# Designing a minibinder for Turandot Z

How does a small protein grip a surface where oily and charged side chains lie side by side? This mostly helical site on Protein Turandot Z from Drosophila yakuba mixes valines, isoleucines and alanines with lysines and acidic residues. A binder has to cover nonpolar surface without stranding charges away from water or a partner.

Target sequence: RMLGADFNRLQQLQRRSHQSNDANTQLKIAYEVIGIYDKYKGQKGSDLLREAQLNSEVNDFKRKNVVVDGVPAQGGGIKDAVKKIADEVPDDVKKNAKDIAVKIAKSVTKSIFKYFLN

The starting minibinder has 91 residues and meets the target through helix 1, helix 4 and an acidic N-terminal loop.

Starting sequence: DDEDEDDEDFFEIRQIFMYLAQKFEQLPIETQRAIIEAAENGNVKLVKKLVKQIPNKELARYAKFYAMFLMAEAAKRREEAEEEEEEEEEQ

The predicted pose of the binder on its target:
């Protein structure tokens, strides 16, 4: 059973998701929405068939959003290395990445919203 | 903890990685596995060879950058493991 505060937060996040097409905003919303999903998945009384499909979608999002867990070696962490690679990426990739991030983030959050708020 | 500034930079890199991952998934599964394994092993020459074998040049370009991210991640993980070994020997 979902806590009322988490339910209210999902409703707020759903409204914010509809109000923005900004990729960073949608990713932040997706992380928080997925965090709430993870808290309640597998609970007593859940619809296991619907949850299996949703969990597959959530795991696919997580896999595509895994950025290397940098171990800070100081001064040359993984963030610096991936930033150098990102700077070399063609501009068409950078432009398209924003649109795809919005699409993927909205898709997974919409699925979670339907699961809990319907 | 002061993560808001870091989060924004990291979100842009995550956007790029997500796009490249989505494109990479269009490759045949055996090609995906071979490139990932080569990248995780740090085998730059094999990664380049496998990428050149991809018929679709646009998809090959995406796979190249995706593999570069994977190689950077794998290299950092090896560096971390070496540091842990050195710390244990000092004990």
């Amino acid at each position: 059973r979902m806590l009322g505060a988490d339910f209210n937060r999902l409703q707020q996040l759903q409204r914010r998701s509809h109000q923005s097409n900004d990729a960073n905003t949608q990713l932040k919303i997706a992380y928080e929405v997925i965090g709430i999903y993870d808290k309640y998945k597998g609970q007593k009384g859940s619809d296991l068939l619907r949850e299996a499909q949703l969990n597959s979608e959530v795991n696919d999002f997580k896999r595509k959003n895994v950025v290397v867990d940098g171990v800070p070696a100081q001064g040359g962490g993984i963030k610096d290395a991936v930033k150098k690679i990102a700077d070399e990426v063609p501009d068409d990739v950078k432009k398209n990445a924003k649109d795809i991030a919005v699409k993927i983030a909205k898709s997974v959050t919409k699925s979670i919203f339907k699961y809990f708020l319907n | 903890d002061d993560e808001d500034e870091d989060d924004e930079d990291f979100f842009e890199i995550r956007q790029i990685f997500m796009y490249l991952a989505q494109k990479f998934e269009q490759l045949p599964i055996e090609t995906q596995r071979a490139i990932i394994e080569a990248a995780e092993n740090g085998n730059v020459k094999l990664v380049k060879k496998l990428v050149k074998q991809i018929p679709n040049k646009e998809l090959a370009r995406y796979a190249k950058f995706y593999a570069m991210f994977l190689m950077a991640e794998a290299a950092k993980r090896r560096e971390e493991a070496e540091e842990e070994e050195e710390e244990e020997e000092e004990q």

All structures and binding effects described here are inferred by computation, and none has been measured. Each variant is made from the best design so far, called the current lead, and compared with it.

## Helices 1 and 4

What happens when helix 4 takes two replacements, phenylalanine 65 to histidine and lysine 76 to valine? The variant scores below the starting design, which remains the current lead. Binder Phe65 originally rests against target Glu88, Val89 and Pro90, and binder Lys76 against target Ile78. The variant cannot be placed reliably on the target, so its contacts are unknown. Smaller side chains may cover these patches less well, but neither replacement can be blamed alone.

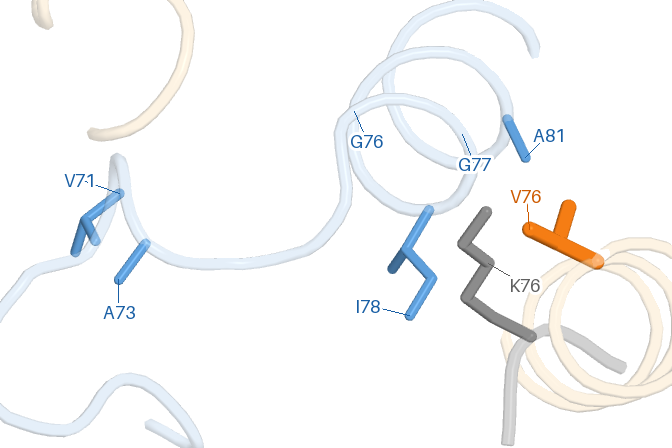
Binder lysine 76 to valine, with the old side chain gray, the new one orange, and target residues including Val71, Ile78 and Ala81 blue. Here and below, any dashes link polar atoms that lie close in one sampled model; the text follows the consensus of the predictions, so the two can differ.

How does the binder respond to glutamine 15 to glutamate in helix 1, with tyrosine 62 to aspartate and phenylalanine 69 to leucine in helix 4? It scores about the same, and the replacements are dropped. Binder Glu15 trades a hydrogen bond to target Asn24 for a salt bridge with target Lys98. Binder Asp62 only grazes target Val93, which the tyrosine covered, while binder Leu69 keeps target Ile85 but loses Val82 and Ala86. The pose also shifts, and gains and losses may cancel.

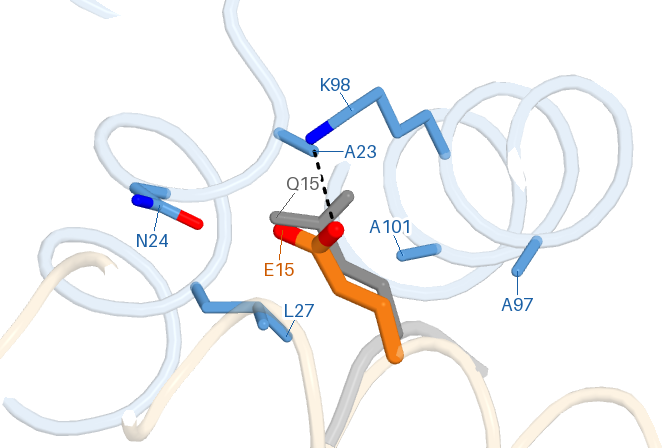
Binder glutamine 15 to glutamate, near target Ala23, Asn24, Ala97, Lys98 and Ala101.

## The near end of helix 1

What does phenylalanine 11 to arginine do? This variant is predicted to bind worse and is set aside. The binder's ring lies across target Asn24, Leu27, Lys28 and Tyr31, whereas arginine retains only Asn24. A positive charge probably suits neither the nonpolar part of this patch nor the target's neighboring lysine.

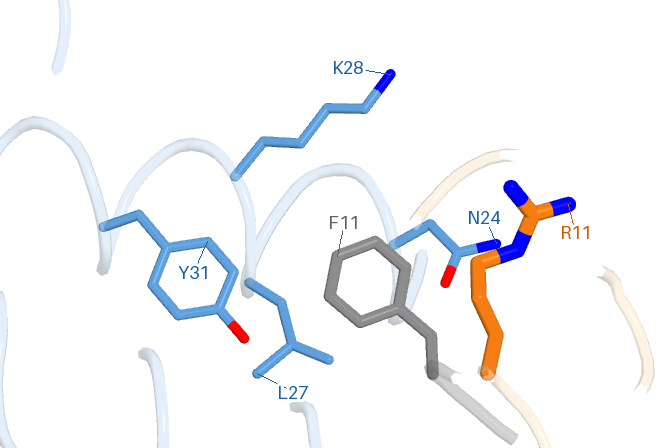
Binder phenylalanine 11 to arginine, beside target Asn24, Leu27, Lys28 and Tyr31.

And phenylalanine 11 to methionine? The variant is predicted to bind better and becomes the current lead. Methionine touches the same target residues as the ring, and binder Asp7 gains a salt bridge with target Lys28. Since the partners at position 11 are unchanged, the advantage may lie in how a flexible nonpolar chain settles among them.

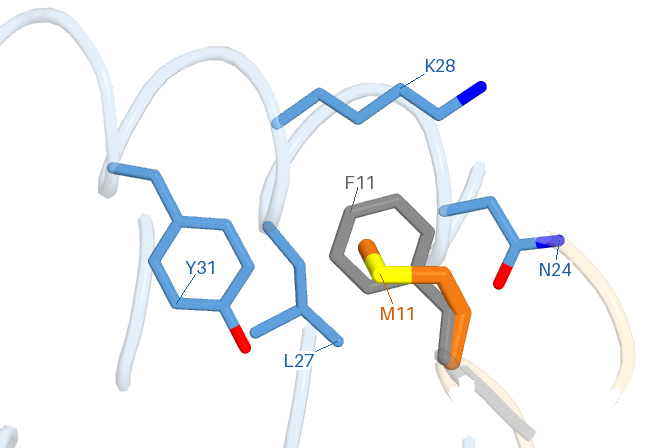
Binder phenylalanine 11 to methionine, beside target Asn24, Leu27, Lys28 and Tyr31.

## Farther along the helices

What comes of combining glutamine 15 to lysine and glutamine 22 to isoleucine in helix 1 with lysine 76 to histidine in helix 4? The combination scores above the current lead, and all three are carried forward. Binder Lys15 preserves the hydrogen bond to target Asn24 and the contacts with Ala97 and Ala101, while exchanging target Ala23 for Leu27. Binder Ile22 sits against target Lys64 and Ile104, which glutamine hardly reached, and binder His76 stays on target Ile78. The salt bridge from binder Asp7 disappears. Better nonpolar contact at position 22 is a plausible contributor, but no replacement is tested alone.

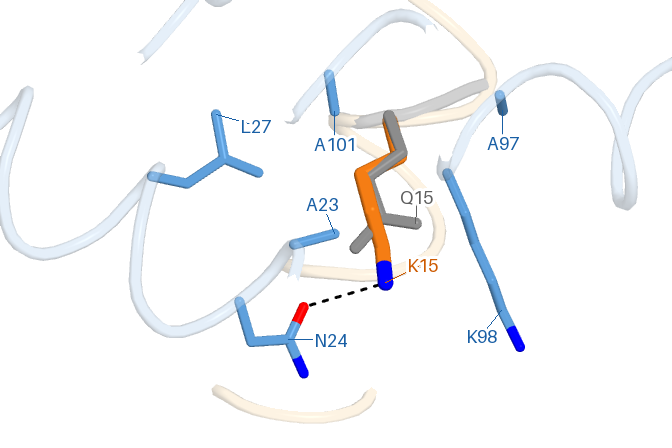
Binder glutamine 15 to lysine, among target Asn24, Leu27, Ala97, Lys98 and Ala101.

How does histidine 76 to leucine fare? It scores below the current lead, so histidine stays. Leucine keeps target Ile78 and adds Val68, so its own contacts do not explain the decline. The cost may arise elsewhere: binder Asp7 approaches the like-charged target Asp69, and binder Phe10 leaves target Val71.

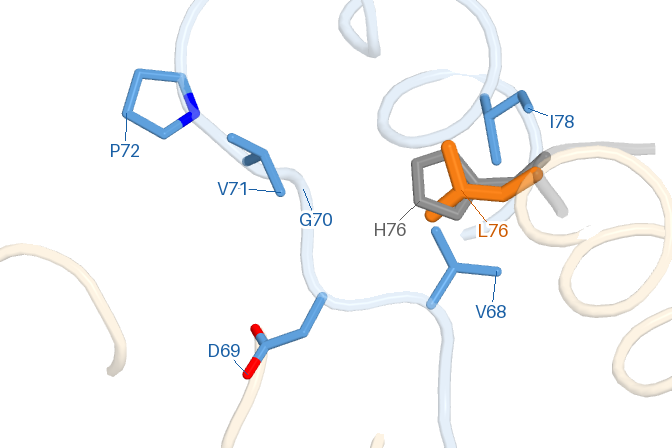
Binder histidine 76 to leucine, near target Val68, Pro72 and Ile78.

## The N-terminal loop

Does aspartate 6 to glutamate make a difference? Predicted binding is essentially unchanged, and aspartate is retained. Binder Asp6 forms salt bridges with target Lys79 and Lys83, while the longer glutamate finds no lasting partner. Binder Asp4 meanwhile pairs with target Lys28, suggesting that this acidic loop can swap one charge pairing for another.

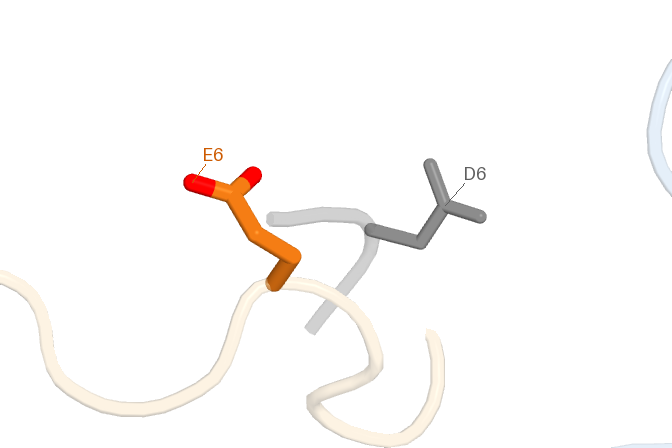
Binder aspartate 6 to glutamate, with the old binder laid onto the new pose and no target residue near enough to draw.

## The middle of the interface

What follows from aspartate 2 to glutamate in the loop, methionine 18 to leucine in helix 1 and phenylalanine 65 to tyrosine in helix 4? The variant scores roughly level with the current lead and is not adopted. Neither acid at binder position 2 has a steady partner. Binder Leu18 keeps target Lys64, Ala101 and Ile104 but lacks methionine's reach to Leu27 and Phe61. Binder Tyr65 preserves the ring's contacts and adds a hydrogen bond to the backbone of target Glu88, which may offset that loss.

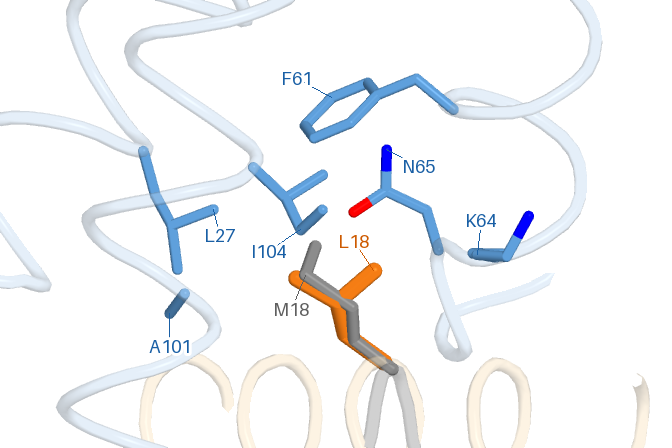
Binder methionine 18 to leucine, among target Leu27, Phe61, Lys64, Ala101 and Ile104.

What about tyrosine 19 to leucine, in helix 1? It is predicted to bind about equally well, and the current lead stands. Both side chains contact target Val93, Asn96, Ala97 and Ile100, but leucine cannot make tyrosine's hydrogen bond to Asn96. That bond therefore appears dispensable.

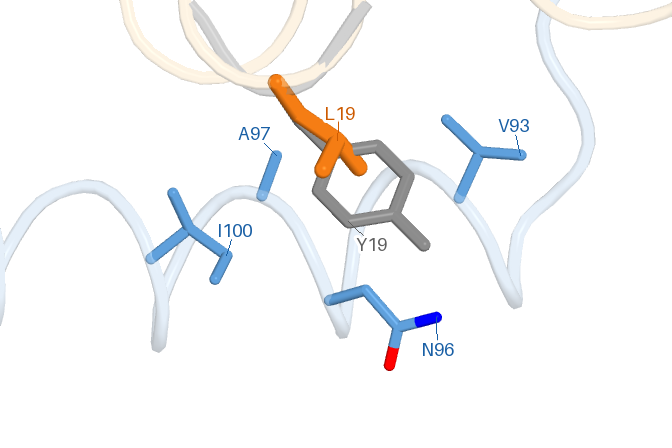
Binder tyrosine 19 to leucine, facing target Val93, Asn96, Ala97 and Ile100.

And tyrosine 19 to tryptophan? This variant is predicted to bind worse, so tyrosine remains. Tryptophan meets the same target residues and also loses the hydrogen bond. Because leucine gives up that bond without penalty, the bulk or shape of the double ring is the likelier problem.

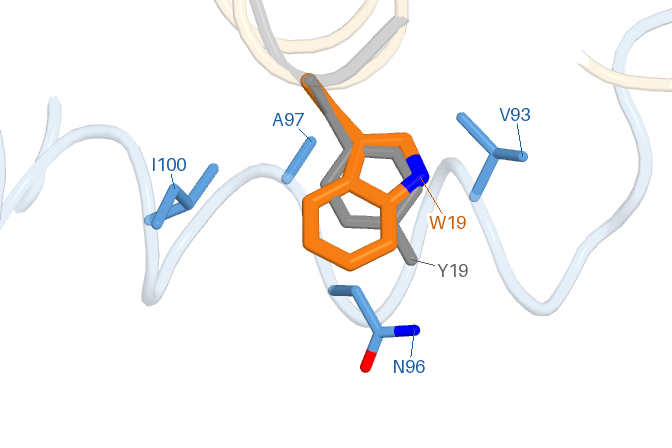
Binder tyrosine 19 to tryptophan, facing target Val93, Asn96, Ala97 and Ile100.

What is the effect of isoleucine 16 to arginine, on the same helix? The variant scores far below the current lead and is discarded. Binder Ile16 nestles against target Val89 and Lys94, but with arginine no dependable arrangement of the complex emerges. A long, positive side chain probably fits poorly against a valine and beside another positive charge.

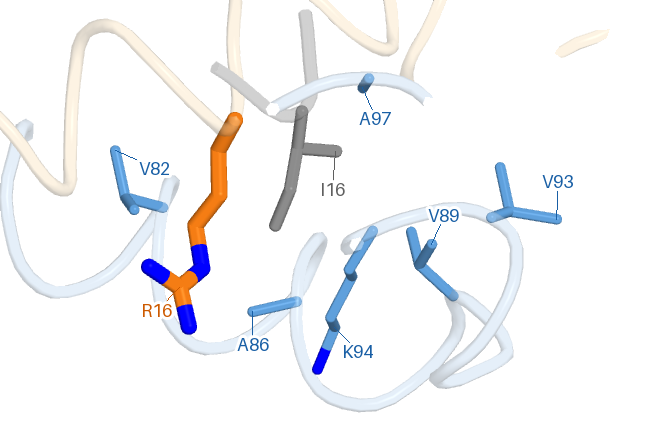
Binder isoleucine 16 to arginine, near target Ala86, Val89, Val93 and Lys94.

## Helix 1 and its adjoining loop

How does phenylalanine 10 to methionine in helix 1 perform alongside glutamate 79 to alanine in helix 4? The pair scores slightly above the current lead, and both are kept. Binder Phe10 touches target Val71, Lys79 and Val82, whereas methionine here touches Val68 and Lys79. Binder Lys15 also gains contact with target Lys98. Binder position 79 has no steady contact before or after, but alanine could favor the helix, so the small gain cannot be assigned to either replacement.

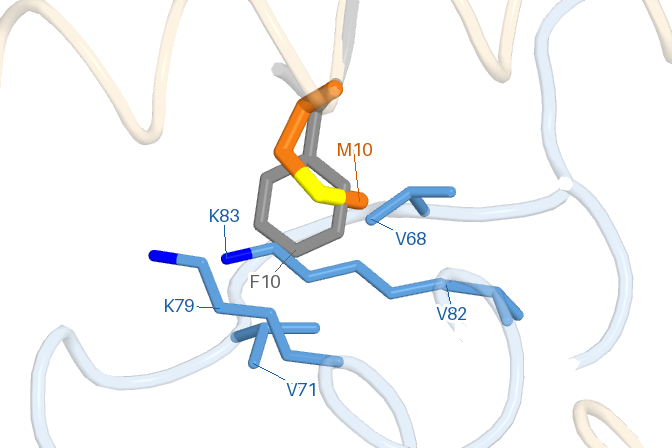
Binder phenylalanine 10 to methionine, near target Val68, Val71, Lys79 and Val82.

What happens with aspartate 6 to tryptophan, in the loop? The variant is predicted to bind better and takes over as the current lead. Binder position 6 leaves its salt bridges with target Lys79 and Lys83 to lie against target Lys28 and Tyr31, where a broad ring can cover lysine's carbon chain and an aromatic neighbor. Binder Asp7 now pairs with target Lys79, and binder Arg14 gains a hydrogen bond to target Asn65, although binder Met11 loses target Tyr31 and binder Tyr19 its hydrogen bond. The ring may give the loop an anchor that neither acid supplies.

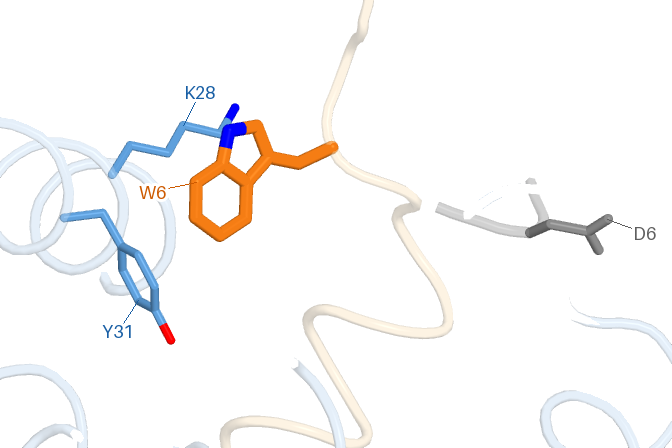
Binder aspartate 6 to tryptophan beside target Lys28 and Tyr31, with the old binder laid onto the new pose.

What do arginine 14 to asparagine and alanine 21 to aspartate do together in helix 1? They score slightly below the current lead and are left behind. Binder Asn14 keeps the hydrogen bonds to target Tyr31 and Asn65 and adds one to the backbone of Val66. It loses arginine's nonpolar contact with target Tyr31 and Val68, and the salt bridge with target Asp69. Binder Asp21 stays against target Lys64 and adds a salt bridge to it. The losses may narrowly outweigh the gains, though the two effects cannot be separated.

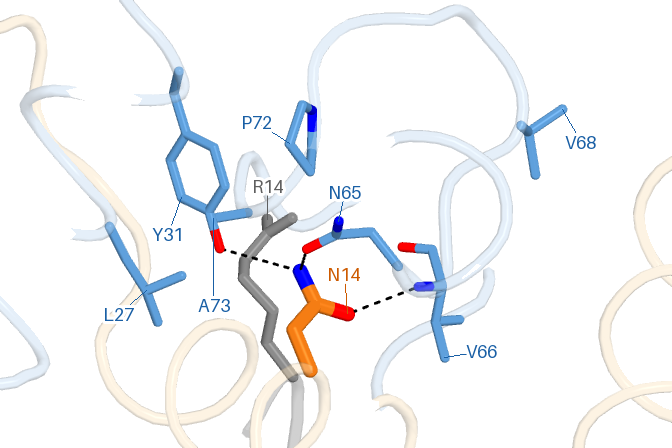
Binder arginine 14 to asparagine, near target Tyr31, Asn65, Val66 and Val68.

How does tryptophan 6 to glycine combine with lysine 15 to tyrosine? The variant is predicted to bind worse, and neither replacement is kept. Glycine gives up the ring's hold on target Lys28 and Tyr31. Binder Tyr15 retains lysine's neighbors, adds target Ala23 and hydrogen bonds to the backbone of target Asn24. Losing the loop's anchor is a plausible cause, but the tyrosine may contribute too.

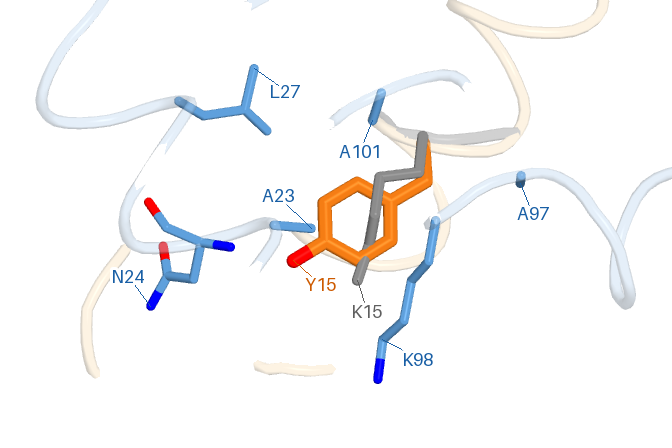
Binder lysine 15 to tyrosine, among target Ala23, Asn24, Leu27, Lys98 and Ala101.

## The whole interface

The best design carries aspartate 6 to tryptophan, phenylalanines 10 and 11 to methionine, glutamine 15 to lysine, glutamine 22 to isoleucine, lysine 76 to histidine and glutamate 79 to alanine. It is predicted to bind far better than the starting design, and its interface is modelled with confidence.

Final sequence: DDEDEWDEDMMEIRKIFMYLAIKFEQLPIETQRAIIEAAENGNVKLVKKLVKQIPNKELARYAKFYAMFLMAEAAHRRAEAEEEEEEEEEQ

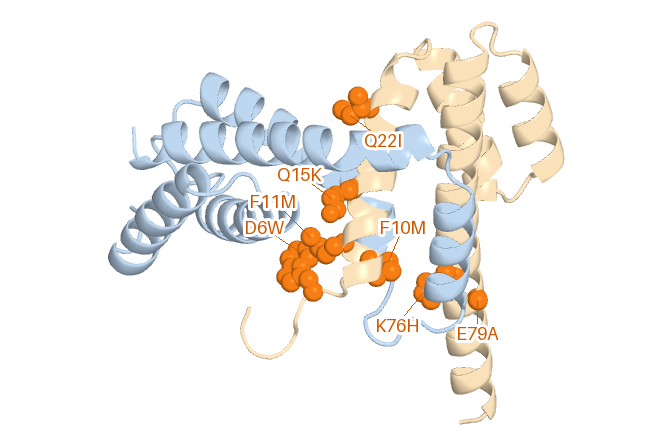
The final complex, with the target pale blue, the binder pale orange and side chains that differ from the start as orange spheres.

The predictions favor a largely nonpolar face on helix 1. Binder Met11 supplies a flexible chain against target Asn24 and Leu27, and binder Ile16 a branched one against target Val89. Binder Met18 reaches target Phe61 and Ile104, while binder position 19 accepts tyrosine or leucine. Binder Met10, Lys15 and Ile22 also line the interface, though each arrives only in combination.

Around that face, the models favor a large aromatic at binder position 6 against target Lys28 and Tyr31, and retain binder Arg14 to link target Tyr31, Asn65 and Asp69. Binder Asp7, Asp9 and Glu25 pair with target lysines. On helix 4, binder Phe65 and Phe69 cover the target's stretch from Val82 to Pro90, and histidine is preferred to leucine at binder position 76.

The predictions argue against arginine at binder position 11 and especially 16, and against tryptophan at 19. They also caution against judging a replacement by a new salt bridge or hydrogen bond, since several variants gain one without scoring any higher.